Scientist: The target is a thiamine-binding protein domain-containing protein, and the binder is a 94-residue minibinder.

Target sequence: MNISAELSFYPFTDDFKPPVRDVIKHLEQQPGVDVRPNRISTQVFGSFDDVTAAIDATMRWSFERYDSCVFVTKIMNGDRSPKD

Starting binder: GIVRIEMGLTPEALRRLARENGEFADLALRYAAKAEPEGVLVTVMFDAEKTSPEKVVAAFERIVERNRRQYGKSEEEAELLVALFKALLARALQ

In silico complex, binder last:
């Protein structure tokens, strides 16, 4: 079962751009996912298991590194990848 | 610890929320009238020991407003979603 996700990461620090870039890089390193960053969010496509594992791993990694932050994740049923 | 707020935003999920949670019923039913028929799950996660609820609400408001403008959603839909999130967050932090 393939799903589509949109991930938004908000580090509460004045110099927010490096943490955002680092989180996206970490997410891109996770197996089995197609990561498509854009100006407002990061889209993630793949199997349910791969996408959920990638997001969980990235959130855990981020919570260990950054003090004050929030993740907002939108998960949509089905495969919403642009190839359609 | 980590706080997780999950919102199933289909009309069916919202009507279930309203039936099971009287304190949210008005907000949930009003949002259900605006909700997209597609399955959408929105999850907000943060560490409550390190992040104030006020900062989380402000970030969520910015995301909702940005998405409203980008995707042409109504102001009422955006306001209801934020109100629903605030109510669920308040319960989670009790």

Where do they meet?

Colleague: Binder strand 2 pairs with the target strand running from C69 to I75, beside the target's helix residues M59 and F63. Binder helix 3 lies across the target's S8, Y10, F12 and V72. All structures and outcomes here are computed predictions, with no assay behind them. Each step makes substitutions in the template, the best design so far.

Scientist: Does T to I at binder position 51 leave binding unchanged?

Colleague: No, predicted binding goes down. This loop threonine hydrogen-bonds to target S68 and the backbone of C69. Isoleucine still touches target F12 but has no hydroxyl for those bonds, which probably explains the drop. Binder F46 also loses contact with target V70. T51 stays.

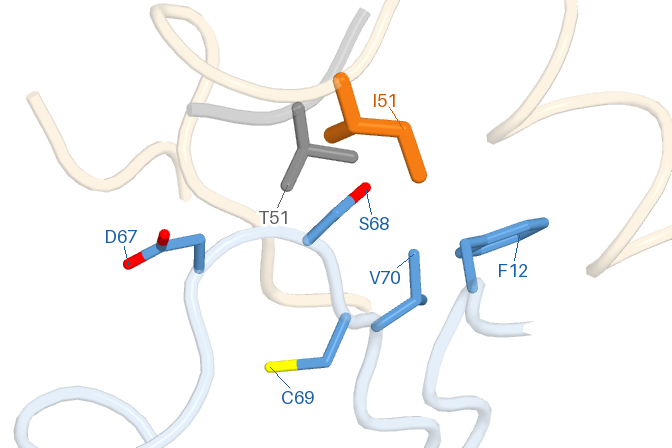
T to I at position 51, with the old side chain gray, the new one orange, and target F12, S68, C69 and neighbours blue. Here and below, any dashes link polar atoms that lie close in one sampled model; some don't hold up in repeat predictions, and the text doesn't count them.

Scientist: How does K to E at position 55, with R to K at 66, compare with the template?

Colleague: It probably matches the template, which is kept. Either residue at 55 rests against target F12. K66 still touches target I40 but loses arginine's hydrogen bonds to Y10 and the I40 backbone, at no apparent net cost.

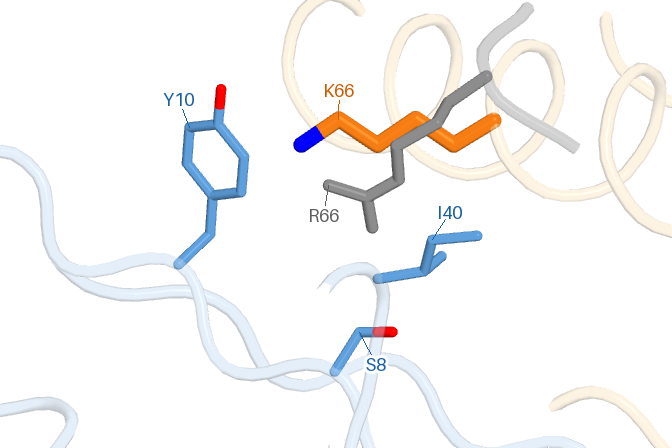
R to K at position 66, beside target S8, Y10 and I40.

Scientist: Would D to F at position 47, with K to Y at 50, be a step backward?

Colleague: Yes, predicted binding worsens greatly, so both are dropped. In the template, D47 only grazes target F63 and C69, while K50 lies against target D67 and bonds through its backbone to S68. The variant cannot be placed reliably on the target. Two aromatic rings may crowd this end of strand 2, but neither can be blamed alone.

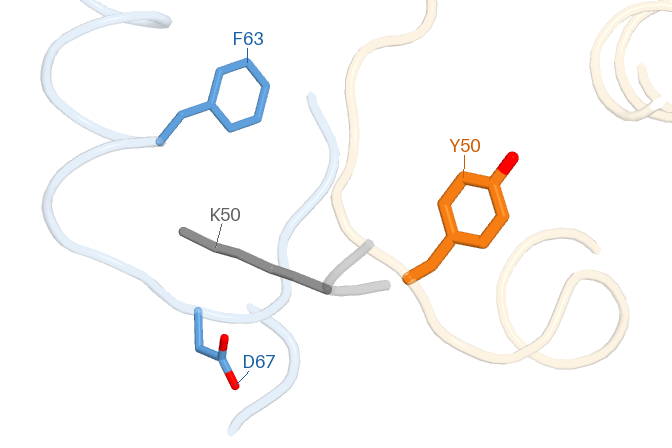
K to Y at position 50, overlaid on the template's pose, near target F63 and D67.

Scientist: Does I to N at position 63 impair binding?

Colleague: No, it improves predicted binding, and N63 enters the template. Isoleucine in helix 3 sits against target S8, Y10 and V72 but offers the two hydroxyls no partner. Asparagine hydrogen-bonds to S8 and Y10 while still touching Y10 and V72, so this patch seems to suit a polar residue. Binder A59 also gains contact with target V70, while T51 loses target F12.

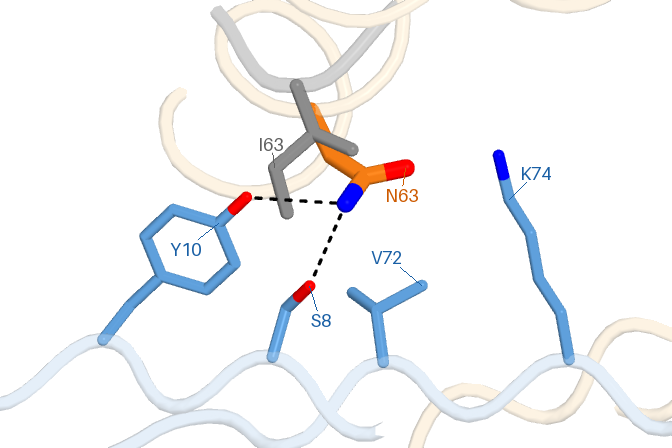
I to N at position 63, among target S8, Y10, V72 and K74.

Scientist: Is complex formation favoured or disfavoured by L to V at position 41 with Y to L at 71?

Colleague: Neither, by prediction, so the template stands. Position 41 pairs with target I75 through backbone atoms, which valine supplies equally well. Y71 in helix 3 only brushes target E6, so little is lost when leucine makes no lasting contact.

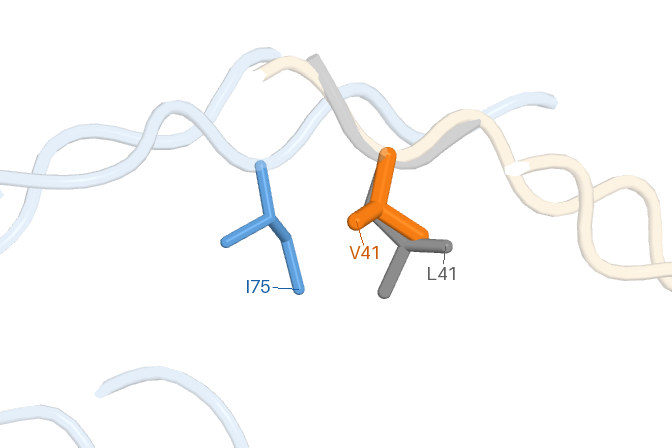
L to V at position 41, opposite target I75.

Scientist: Does F to Y at position 46 weaken binding?

Colleague: No, modelled binding looks unaffected, and F46 stays. Both rings reach from strand 2 to target V70, and the added hydroxyl finds no target partner. Binder V40 gains contact with target M76 without evident benefit.

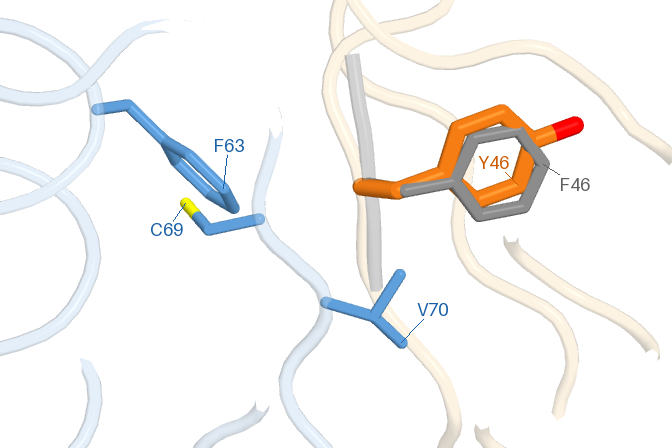
F to Y at position 46, near target F63, C69 and V70.

Scientist: Do K to Q at position 55 and N to D at 67 leave binding unchanged?

Colleague: No, computed binding goes up, and both join the template. Q55 keeps the contact with target F12 and adds a hydrogen bond to S68. Further along helix 3, N67 scarcely reaches target K74, whereas D67 forms a salt bridge with it, despite the target's negative E6 nearby. Binder N63 now bonds to K74 too, and R66 pairs with E6 while approaching the positive K74. This wider polar network may explain the gain, but the step isolates neither substitution.

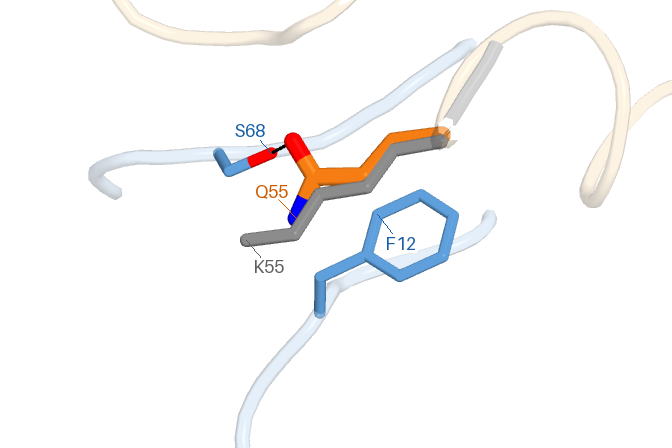
K to Q at position 55, beside target F12 and S68.

Scientist: Evaluate G to Q at position 39 together with N to S at 63.

Colleague: The pair is predicted to match the template and is not kept. In the loop, glycine's backbone bond to target R80 gives way to glutamine's contacts with K74 and M76. S63 retains hydrogen bonds to target K74 and, through its backbone, Y10, but not S8. New backbone bonds to target I75 and N77 may offset the losses.

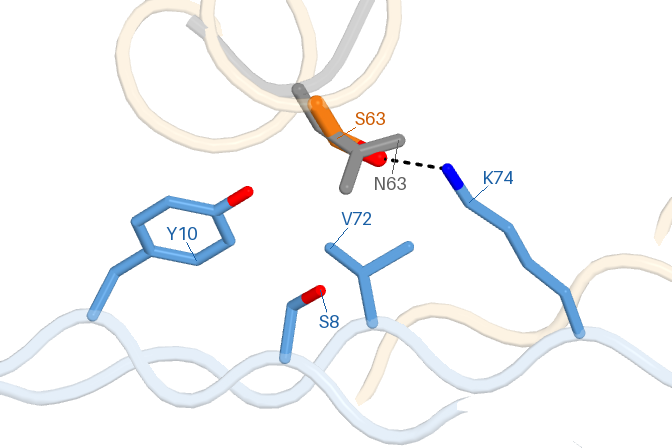
N to S at position 63, among target S8, Y10, V72 and K74.

Scientist: Would D to K at position 67 set the binder back?

Colleague: Yes, predicted binding worsens, so the binder keeps D67. Lysine forms a salt bridge with target E6 instead of K74, and hydrogen bonds from binder N63 to K74 and from R66 to target S8 disappear. The two salt bridges seem unequal, perhaps because aspartate also supports the surrounding network.

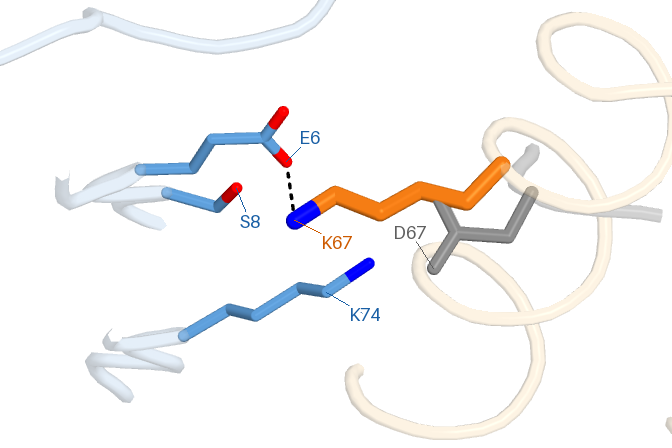
D to K at position 67, near target E6, S8 and K74.

Scientist: Does R to K at position 66, on its own, impair binding?

Colleague: No, binding is predicted to remain intact, and R66 stays. Lysine loses the hydrogen bonds to target S8 and the I40 backbone but keeps the E6 salt bridge and I40 contact, which may suffice. A salt bridge also appears between binder R4 and target D56.

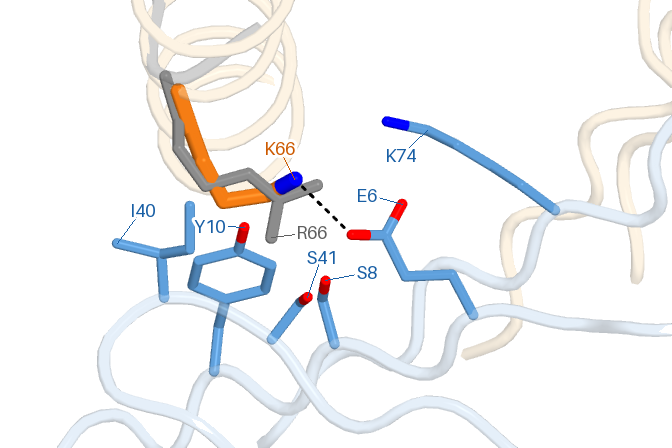
R to K at position 66, with target residues including E6, S8, I40 and K74.

Scientist: Do N to E at position 63 and R to K at 66 favour or disfavour the complex?

Colleague: Neither; predicted formation is unaffected, and the template holds. E63 keeps hydrogen bonds to target S8 and Y10 and forms a salt bridge with K74. However, it sits near the target's negative E6, with which position 66 no longer pairs. These effects may cancel.

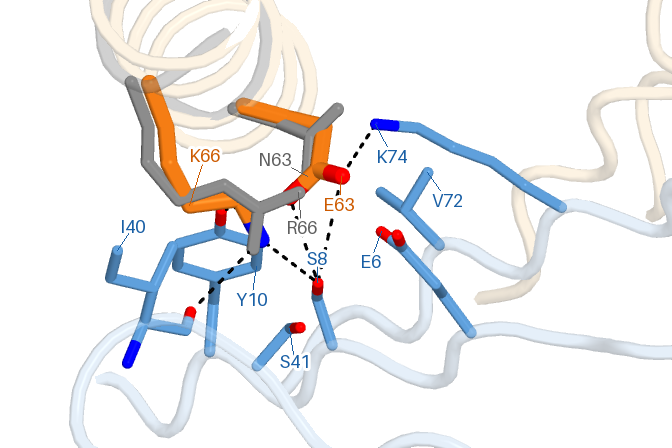
N to E at position 63 and R to K at 66, near target E6, S8, Y10, I40 and K74.

Scientist: Does M to A at position 45 weaken binding?

Colleague: No, it strengthens predicted binding, and A45 joins the template. Like methionine, alanine in strand 2 touches target M59 and F63 and pairs with the F71 backbone. Binder R4 gains its salt bridge to target D56, but that also appears with lysine at 66 without benefit. The contacts leave this gain unexplained.

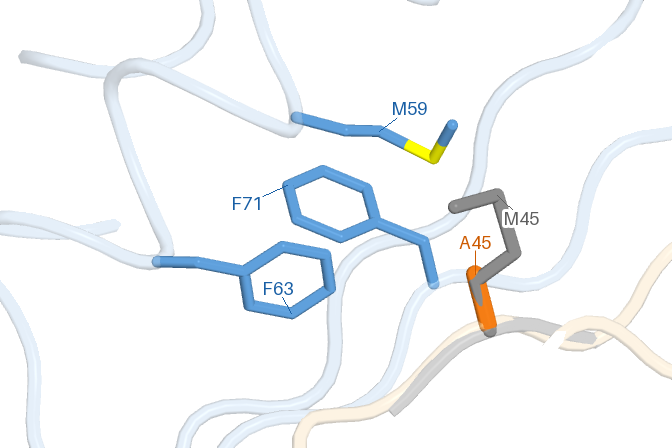
M to A at position 45, against target M59, F63 and F71.

Scientist: Does L to V at position 41 alone leave binding unchanged?

Colleague: Yes, unchanged in the prediction, so L41 remains. The backbone bond to target I75 persists, again suggesting that strand pairing matters more than the choice between these side chains.

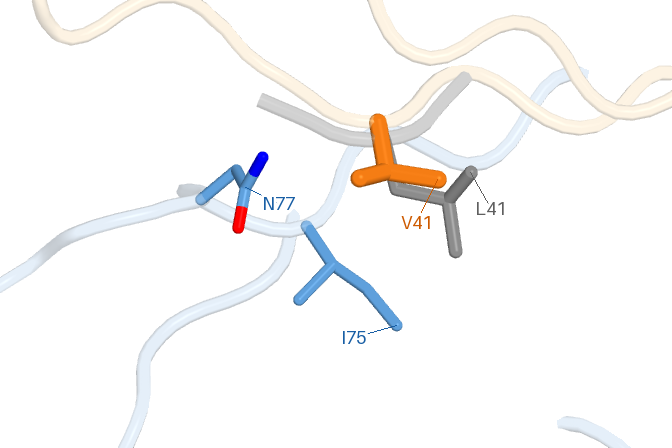
L to V at position 41, beside target I75 and N77.

Scientist: How does A to Y at position 45 compare with the template?

Colleague: It is expected to bind about equally, and A45 stays. Tyrosine keeps alanine's contacts and also lies against target F71 and T73, while binder R4 loses its salt bridge. Since a large ring does as well as alanine, size alone cannot explain methionine's poorer showing.

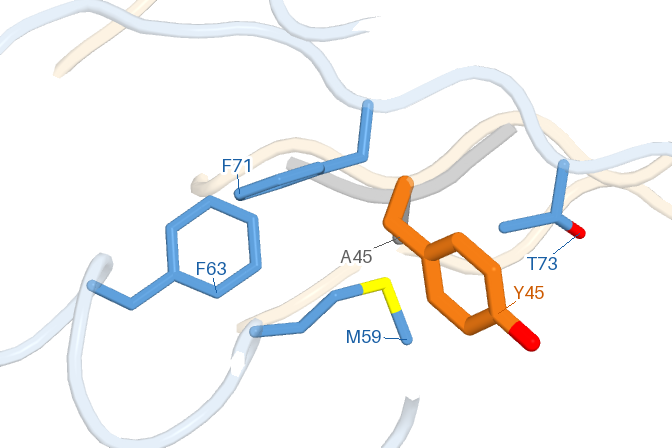
A to Y at position 45, among target M59, F63, F71 and T73.

Scientist: Would K to R at position 50 be a step backward?

Colleague: No, the prediction is more like standing still, and K50 is kept. In this template, the loop lysine hydrogen-bonds to the backbones of target F63 and Y66 and touches target D67. Arginine, also long and positive, retains all but the F63 bond.

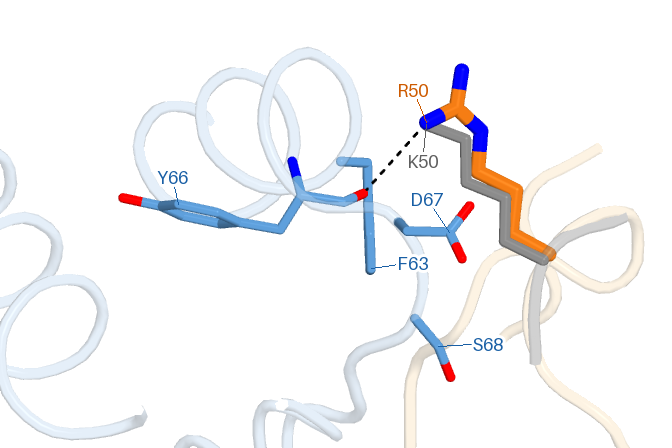
K to R at position 50, near target F63, Y66, D67 and S68.

Scientist: Does Q to E at position 55 impair binding?

Colleague: No, computed binding is left intact, and Q55 remains. Glutamate has much the same shape, touches target F12 and hydrogen-bonds to S68, so the added charge seems to matter little.

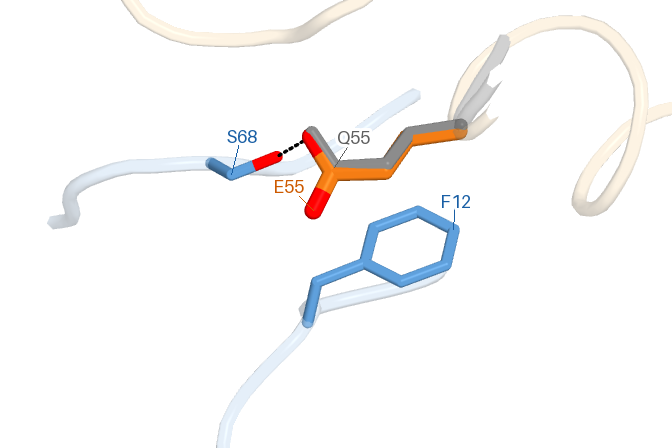
Q to E at position 55, beside target F12 and S68.

Scientist: Which design is best overall?

Colleague: The one carrying A45, Q55, N63 and D67. It is predicted to bind far better than the start, with a confidently modelled interface.

Its sequence: GIVRIEMGLTPEALRRLARENGEFADLALRYAAKAEPEGVLVTVAFDAEKTSPEQVVAAFERNVERDRRQYGKSEEEAELLVALFKALLARALQ

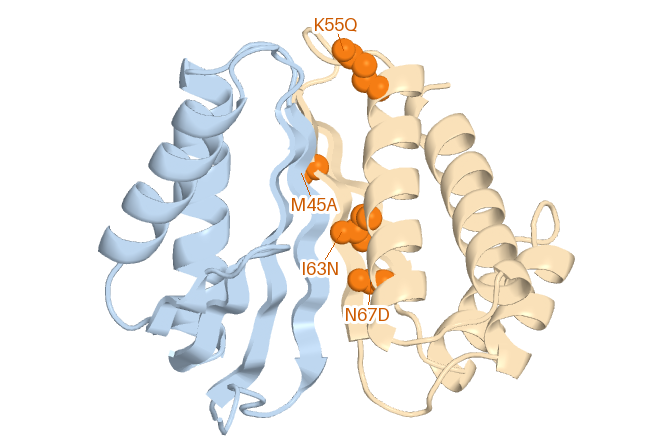
The final complex, with the target pale blue, the binder pale orange and side chains that differ from the start as orange spheres.

Scientist: What does this target want from a binder?

Colleague: The predictions favour a strand whose positions 41, 43 and 45 pair with the backbones of target I75, T73 and F71. Leucine or valine serves at 41, and alanine or tyrosine outranks methionine at 45.

On helix 3, alongside A59's contacts with target Y10, F12 and V70, they favour a polar network. That means a hydrogen-bonding residue at 63 facing target Y10 and K74, arginine or lysine at 66 near target E6 and I40, and aspartate at 67 for K74. Glutamine or glutamate suits 55, beside target F12 and S68.

In the binder's loop, they favour lysine or arginine at 50 and threonine at 51, whose hydroxyl can bond to the target. They argue against isoleucine at 51 or 63, lysine at 67, and phenylalanine at 47 combined with tyrosine at 50.